# Reading an antibody interface on an SCP2 domain

A single histidine sits among the lysines of a helix, able to offer both a ring to pack against and a hydrogen bond. That helix and the neighboring strands and loops form our site on an SCP2 domain-containing protein from Priestia.

Target: MKLKTLVHSFMKRLTKSAHLLPLMGEEYFVISLQDETDSYSLLISKGEQIVVSGLVQQANVRIQGDNKSYYDLLLSLEALQKLSKQHQVVIEGSFADVLKAEMLIKLATKEQKGKVVQLAS

Starting antibody Fv: VH: QVQLVQSGAEVKKPGASVKVSCKASGYDFTFHEMHWVRQAPGQGLEWMGRILVHNGRTKYAPRLQDRVTMTRDTSTSTVYMELSSLRSEDTAVYYCAREDGQGIEYWGQGTTVTVSS VL: DVVMTQSPLSLPVTLGQPASISCKSSQSLMLAEGLNQLNWFQQRPGQSPRRLIYWASERASGVPDRFSGSGSGTDFTLKISRVEAEDVGVYYCMQNDYLPYTFGQGTRLEIK

The two are predicted to dock like this:
């Protein structure tokens, strides 16, 4: 599954997760994701949640990893901190920002107890 | 509130160039992609290209690739679209439009460009 | 390029009656289950386009609930449950999965 699919699927889950609004501010919280071929920036605020192609300059968290690590991360099969400890991703950001990113990723998937079904599997 | 305000109508002769501006306000200009779409009189919508505002990288429709240039000025929150070697079929309303990752969300008011001999 | 084909191109409708517009793409727009990169726009006479639907079925903010989108893969439908006078205009589908973005030809909705 390509990073494009993982990112857009995650952002749709986030957009539909009203319980996460208290974790979002008026200003963008920015998570940049990069694999071997592609990069995306996720811009998250109370008012809107946006996917931008490429790496914006002012990211709160930057993650570098391979496609398998993003599959595990964005489908909540593995925690961000575990992937980092196992050197499967490289993370840049303040401790507080990294915790917030992990919390958003984890909680956006929490309402999907059970399997994620992909039609084009 | 998000606003996209475009420059005024233009009348041009064949072979000339036109440069349309689109000034953005009410959001962080560098965090969104900007698209340009045109509409000939009585016709449908034609995508012209887009610019990644944060780094200036562009993609253009293959039909227009040789004649269109999109730029931005982050200090004035303005995107520009320049179309050269104008022809009568370039007569259209030109829109700038903001992308939100799920498609085109917000449209400017449009700029009428008339190409006549 | 992805070809987007709308039908009908002209849609006369009686006030208060339902309307349905079809949009077909030459390639699948599905990234994942429930995630189709398809927008619907309304363009009223003399105005800029306005987004009605994104992800094939999600209403944009401020869009009345009489508008609904459905479909998946290559086949999509916009429905208006009860047409009102203010609904007069041209409706476009657009795919945003592949560059260049491409639009359907438009469906002109008129009150008969």
């Amino acid at each position: 599954m390509k990073l494009k699919t993982l990112v857009h699927s995650f952002m749709k889950r986030l957009t539909k997760s009203a319980h996460l609004l208290p974790l979002m501010g008026e200003e963008y919280f920015v998570i940049s994701l990069q694999d071997e071929t592609d990069s995306y920036s996720l811009l998250i605020s109370k008012g809107e949640q946006i996917v931008v192609s490429g790496l914006v300059q002012q990211a709160n968290v930057r993650i570098q990893g391979d496609n398998k690590s993003y599959y595990d991360l964005l489908l909540s099969l593995e925690a961000l901190q575990k992937l980092s400890k196992q050197h499967q991703v490289v993370i840049e950001g303040s401790f507080a920002d990294v915790l917030k990113a992990e919390m958003l990723i984890k909680l956006a998937t929490k309402e999907q107890k059970g399997k994620v079904v992909q039609l084009a599997s | 509130q998000v606003q996209l305000v475009q420059s005024g109508a233009e009348v041009k002769k064949p072979g000339a160039s036109v440069k349309v501006s689109c000034k953005a306000s009410g959001y962080d200009f560098t965090f969104h992609e900007m698209h340009w779409v045109r509409q000939a009189p009585g016709q449908g919508l034609e995508w012209m290209g887009r610019i990644l505002v944060h780094n200036g990288r562009t993609k253009y429709a293959p039909r227009l690739q040789d004649r269109v240039t999109m730029t931005r000025d982050t200090s004035t929150s303005t995107v520009y679209m320049e179309l050269s070697s104008l022809r009568s079929e370039d007569t259209a309303v030109y829109y700038c439009a903001r992308e939100d990752g799920q498609g085109i969300e917000y449209w400017g008011q449009g700029t009428t460009v008339t190409v006549s001999s | 390029d992805v070809v987007m084909t709308q039908s009908p191109l002209s849609l006369p409708v009686t006030l208060g009656q339902p309307a349905s517009i079809s949009c077909k793409s030459s390639q699948s727009l599905m990234l994942a289950e429930g995630l189709n990169q398809l927008n619907w726009f309304q363009q009223r006479p003399g105005q800029s386009p306005r987004r009605l639907i994104y992800w094939a079925s999600e209403r944009a903010s401020g869009v009345p609930d009489r508008f609904s989108g459905s479909g998946s893969g290559t086949d999509f439908t916009l429905k208006i449950s009860r047409v009102e006078a203010e609904d007069v205009g041209v409706y476009y589908c657009m795919q945003n999965d592949y560059l260049p973005y491409t639009f359907g030809q438009g469906t002109r909705l008129e009150i008969k």

H: and L: mark the antibody's heavy and light chains, and target residues have no prefix. Numbering runs sequentially along each chain. Every structure and outcome here is a computed view of the interface, not a laboratory measurement. Each variant is compared with the working design, the best so far.

## 1. H:H54->N

In CDR-H2, H:H54 hydrogen-bonds to the S53 backbone and rests against G54 and V56. In what direction, if any, would asparagine move binding?

Prediction: Downward. The antibody can no longer be placed reliably. Asparagine can form hydrogen bonds, but probably cannot replace the ring's packing.

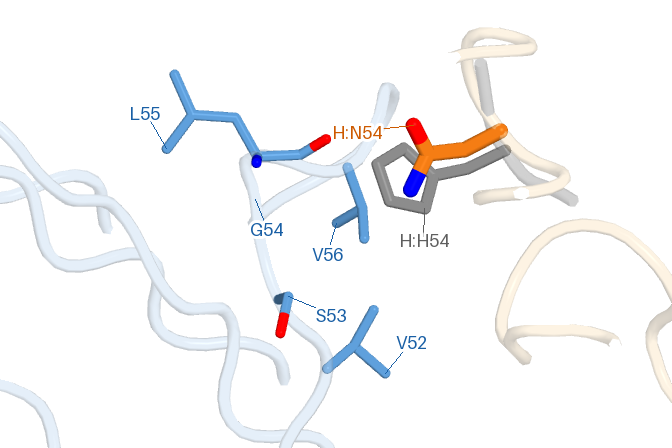
H:H54->N, with the old side chain gray, the new one orange and target residues V52 through V56 blue. Dashes in these pictures mark polar contacts in a single prediction; the text follows the consensus of the predictions, so the two can differ.

## 2. H:D100->N

H:D100, in CDR-H3, only grazes Q49, I50 and V51. Suppose asparagine is introduced. What happens to binding?

Prediction: It likely improves greatly, and this becomes the working design. H:N100 forms a backbone-to-backbone hydrogen bond with V51, the H:G101 backbone bonds to H8, and L:L31 reaches T5. Removing a negative charge near E48 may let the loop settle closer.

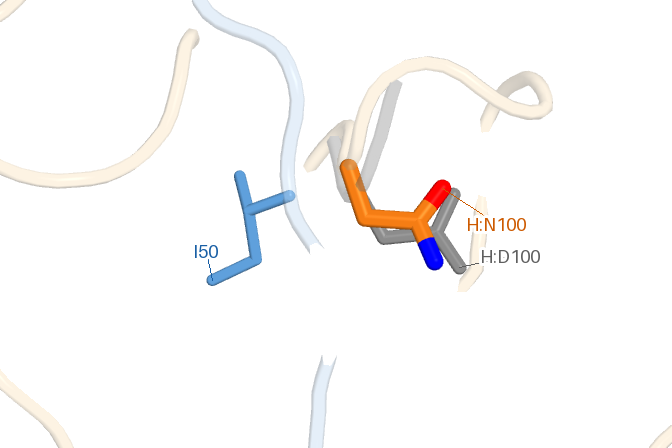
H:D100->N beside target I50.

## 3. L:Q37->Y

L:Q37, in CDR-L1, makes only faint contact with H8. If we put tyrosine here, do we lose affinity?

Prediction: Yes, affinity falls sharply. Tyrosine packs against H8 and hydrogen-bonds to it, but L:L31 loses K4. The bulky ring may win its own contacts by displacing its neighbors.

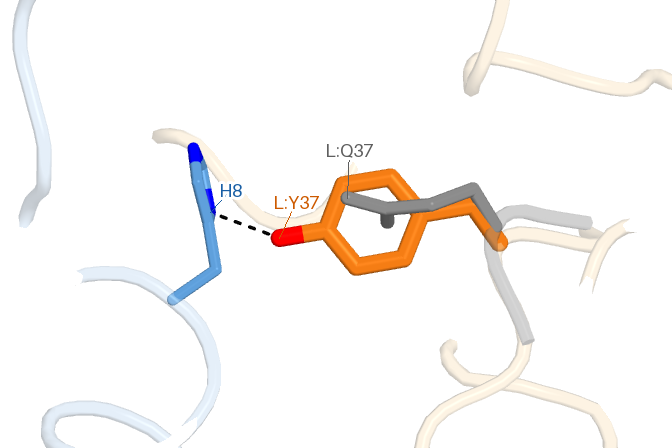
L:Q37->Y beside target H8.

## 4. L:W55->Y

In CDR-L2, L:W55 lies against K12 and T15. Is the tyrosine variant worse at binding than the working design?

Prediction: Yes, much worse. Tyrosine keeps K12 and bonds to H8, while L:E58 adds packing and a salt bridge with K12. However, the T15 contact goes, L:L31 leaves T5, and H:E33 loses its bond to the S53 backbone. Tryptophan's broader ring probably seats the helix better.

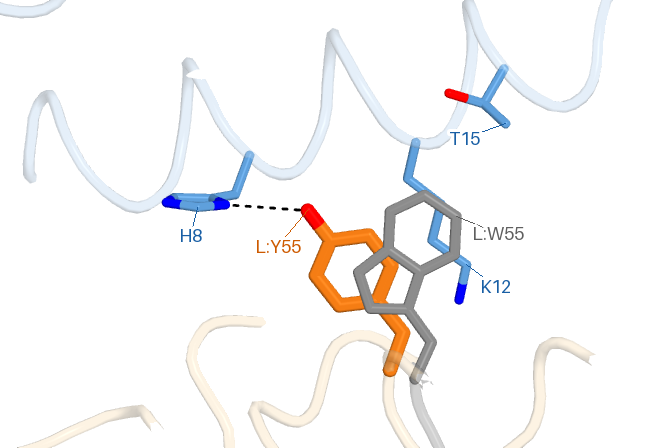
L:W55->Y with target H8, K12 and T15.

## 5. L:L31->D

L:L31, in CDR-L1, nestles against K4, T5 and H8. Is the effect of aspartate on affinity positive, negative, or null?

Prediction: Strongly negative. No dependable binding arrangement emerges. Despite the nearby lysine, this spot seems to need nonpolar packing, which a short, charged side chain supplies poorly.

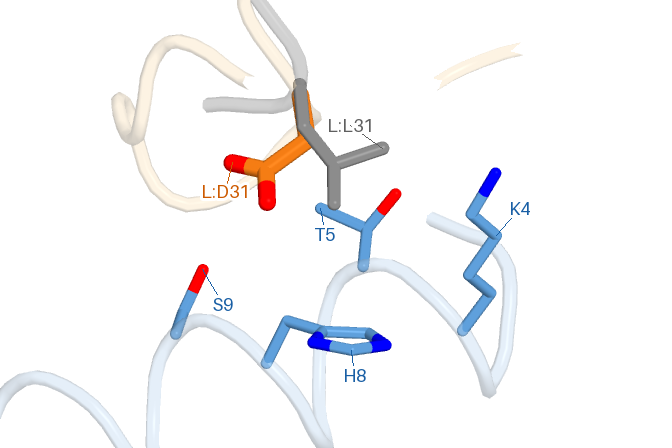
L:L31->D, overlaid on the earlier design's pose, with target K4, T5, H8 and S9.

## 6. H:L52->M

H:L52, in CDR-H2, leans on S53. Which way, if any, would methionine move binding?

Prediction: Steeply downward. The modelled complex becomes uncertain. A longer, more flexible side chain may fit poorly against this strand.

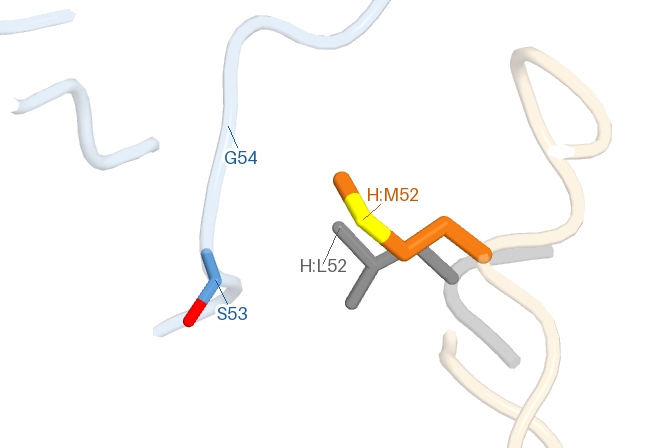
H:L52->M near target S53 and G54.

## 7. H:F31->I

In CDR-H1, H:F31 meets the hydrophobic side chains of Y28 and L43. Suppose isoleucine takes its place. What happens to binding?

Prediction: It probably weakens. Isoleucine keeps both partners and adds I50, so the contacts alone do not explain the loss. Perhaps a flat ring covers this patch better.

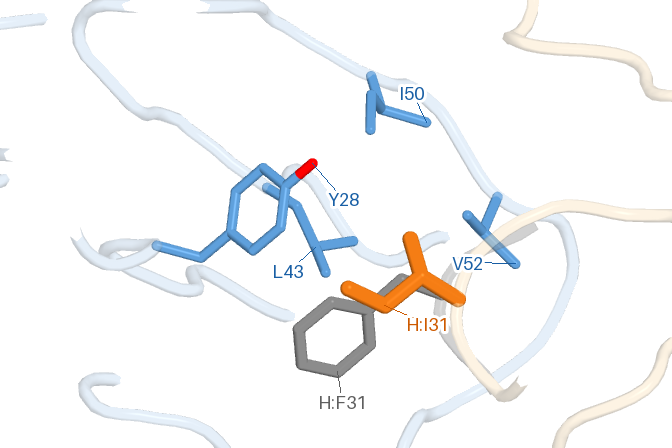
H:F31->I among target Y28, L43, I50 and V52.

## 8. H:G101->S

H:G101, in CDR-H3, hydrogen-bonds to H8 through its backbone. If we make it serine, do we lose affinity?

Prediction: Yes, a great deal. Serine touches V51, but the H8 bond disappears, along with the bond from H:N100 to V51 and those from H:E33 to S53. Adding a side chain seems to push the heavy chain out of alignment with the strand.

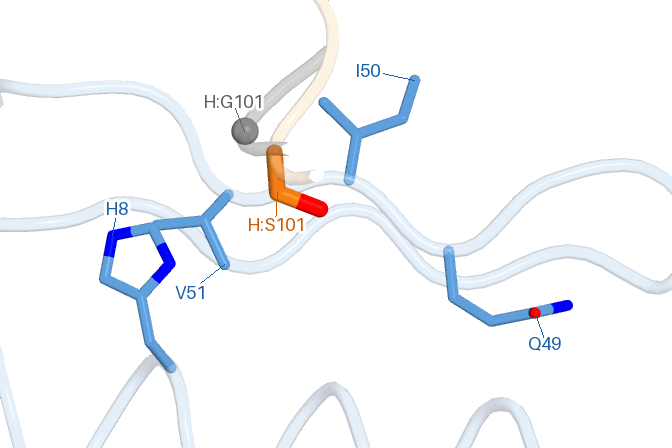
H:G101->S with target H8, Q49, I50 and V51.

## 9. H:H54->I

H:H54 still bonds to the S53 backbone and contacts G54 and V56. Does an isoleucine variant bind worse than the working design?

Prediction: Yes, far worse. It has no convincing placement on the target. Since neither asparagine nor isoleucine serves, histidine's advantage probably lies in combining a hydrogen bond with a flat packing surface.

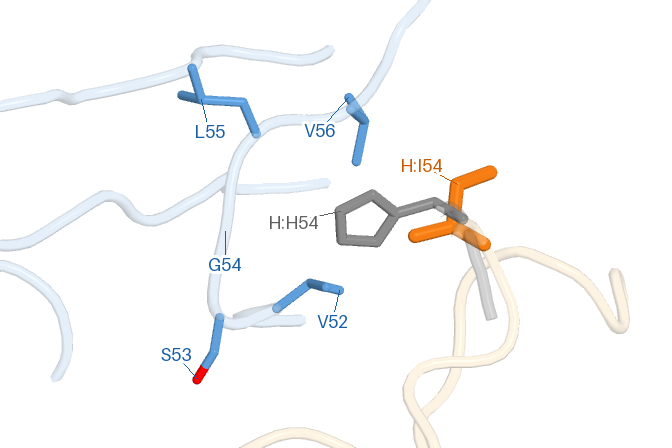
H:H54->I alongside target V52 through V56.

## 10. L:W55->L

We return to L:W55 and its packing against K12 and T15. Is leucine's effect on affinity positive, negative, or null?

Prediction: Negative, by a wide margin. The antibody's position is left unresolved. Taken with tyrosine, this suggests that tryptophan's size and shape matter beyond its being aromatic or hydrophobic.

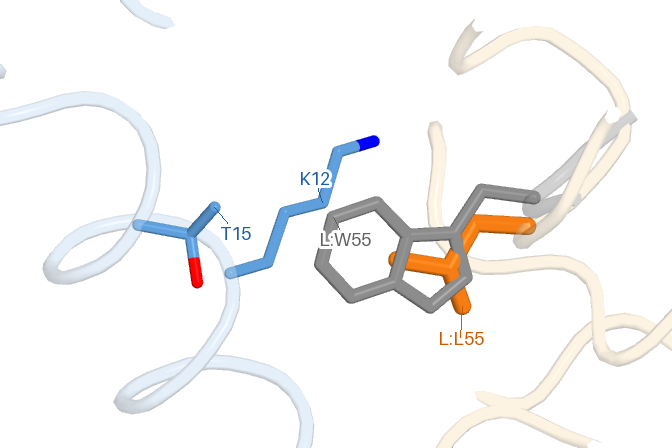
L:W55->L beside target K12 and T15.

## 11. L:E58->D

L:E58, in CDR-L2, forms a salt bridge with K16. In what direction, if any, would aspartate move binding?

Prediction: Upward, and the substitution joins the working design. L:D58 makes the same salt bridge, so no new contact explains the gain. The shorter side chain may give up less freedom in pairing with the lysine.

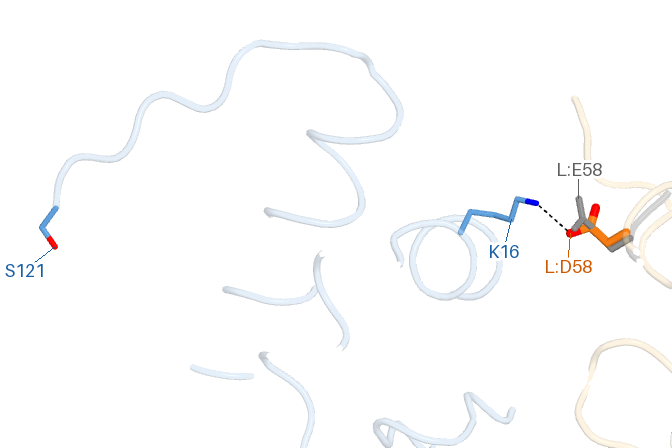
L:E58->D with target K16 and S121.

## 12. H:G101->A

Consider again H:G101 and its backbone bond to H8. Suppose we introduce alanine. What happens to binding?

Prediction: It probably weakens severely. No trustworthy complex results. Alanine and serine together suggest that this loop either has no room for a side chain or needs a backbone shape that favors glycine.

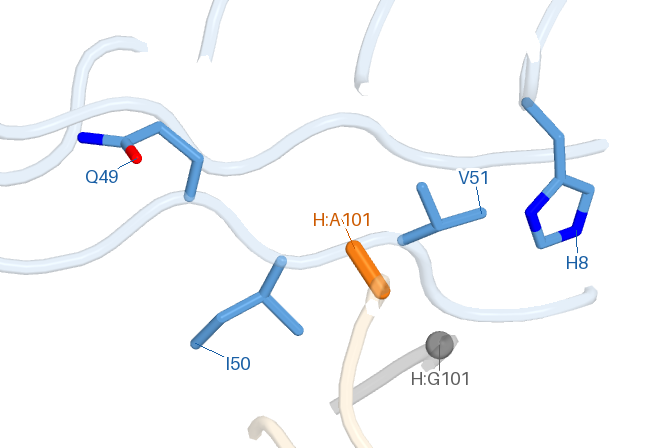
H:G101->A near target H8, Q49, I50 and V51.

## 13. L:G34->L

In CDR-L1, the L:G34 backbone hydrogen-bonds to K12. If we put leucine here, do we lose affinity?

Prediction: Yes, affinity drops steeply. Leucine reaches L119 but gives up the K12 bond. Glycine may permit a turn that points the backbone toward the lysine.

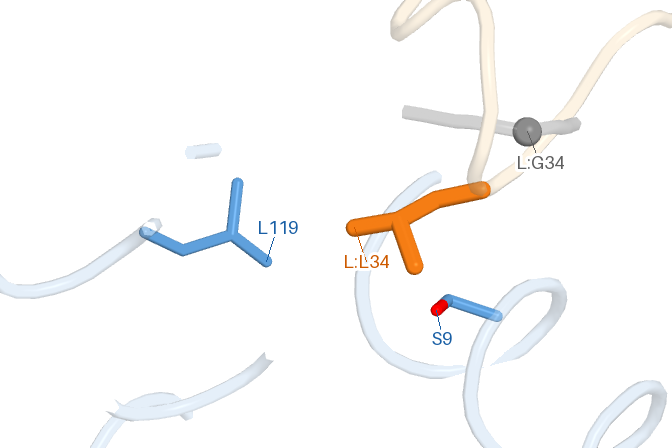
L:G34->L with target S9 and L119.

## 14. H:L52->V

Back in CDR-H2, H:L52 rests on S53. Is the valine variant worse at binding than the working design?

Prediction: No, it is better, and we carry it forward. Valine also packs against S53, so the contacts leave the reason open. Given the methionine result, a compact side chain may simply fit this space best.

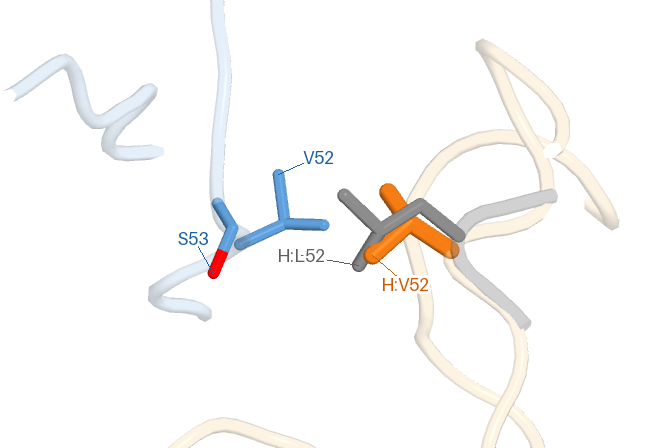
H:L52->V beside target V52 and S53.

## 15. L:L31->D

With L:D58 and H:V52 now in place, L:L31 still contacts K4, T5 and H8. In this setting, is aspartate's effect on affinity positive, negative, or null?

Prediction: Strongly negative again. The binding geometry is once more uncertain, suggesting that gains elsewhere cannot make up for leucine's packing.

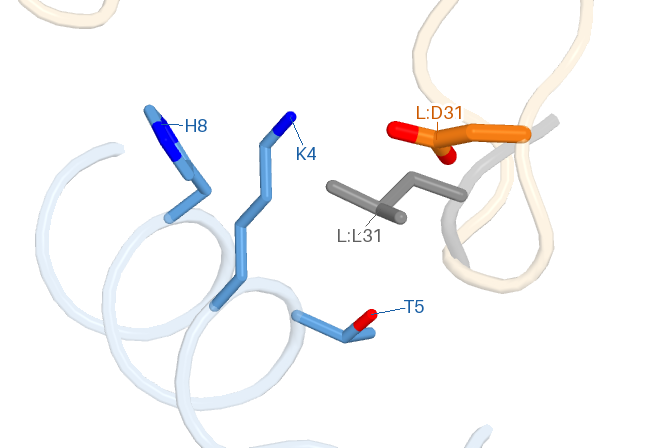
L:L31->D with target K4, T5 and H8.

## 16. H:N100->H

In CDR-H3, H:N100 pairs its backbone with that of V51. Which way, if any, would histidine move binding?

Prediction: Far downward. Histidine lies against I50, without the V51 bond. H:G101 also loses its bond to H8, H:H32 its bond to E48, and H:E33 its packing with V52. Avoiding aspartate's charge is apparently not enough, as the side chain probably must stay small too.

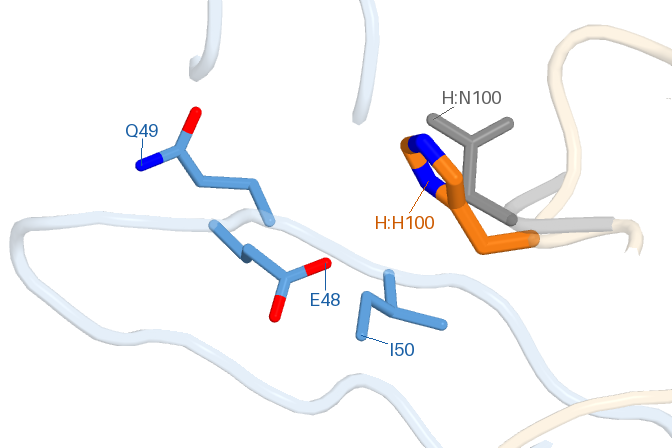
H:N100->H near target E48, Q49 and I50.

## What does this target want?

The best design in the series carries H:D100->N + L:E58->D + H:L52->V, and is predicted to bind far better than the start.

Final sequence: VH: QVQLVQSGAEVKKPGASVKVSCKASGYDFTFHEMHWVRQAPGQGLEWMGRIVVHNGRTKYAPRLQDRVTMTRDTSTSTVYMELSSLRSEDTAVYYCARENGQGIEYWGQGTTVTVSS VL: DVVMTQSPLSLPVTLGQPASISCKSSQSLMLAEGLNQLNWFQQRPGQSPRRLIYWASDRASGVPDRFSGSGSGTDFTLKISRVEAEDVGVYYCMQNDYLPYTFGQGTRLEIK

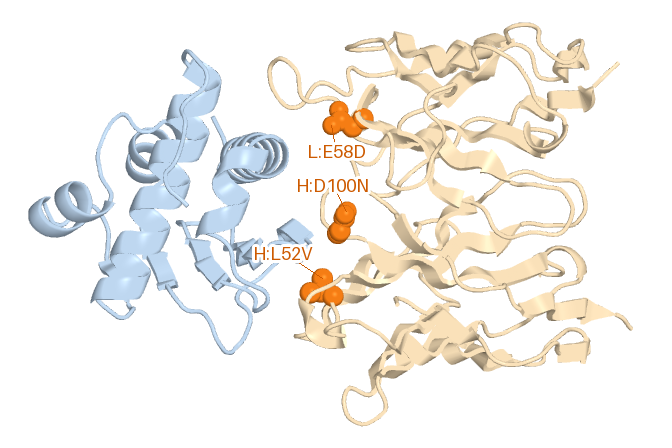
The whole final complex, with the target pale blue, the antibody pale orange and the side chains that differ from the start as orange spheres.

Along the target's strands and loops, the predictions favor a close heavy-chain fit. Small, neutral H:N100 pairs with the V51 backbone, next to a glycine, H:G101, that reaches H8 on the helix. Compact H:V52 and the hydrogen-bonding ring of H:H54 suit S53, while aromatic H:F31 covers Y28 and L43.

Along the helix, they favor nonpolar L:L31 against K4, T5 and H8, broad L:W55 against K12 and T15, flexible L:G34 at K12, and a short acid, L:D58, at K16. H:H32, H:E33, H:R98, L:L35 and L:D97 also contribute modelled contacts, though no design tests them.

The predictions argue against adding side chains at either glycine, replacing the rings of H:F31, H:H54 or L:W55, putting an acid at L:L31 or H:N100, and using longer or bulkier residues at H:V52, H:N100 or L:Q37. Here, a new contact is unlikely to repay the loss of established backbone bonds and packing.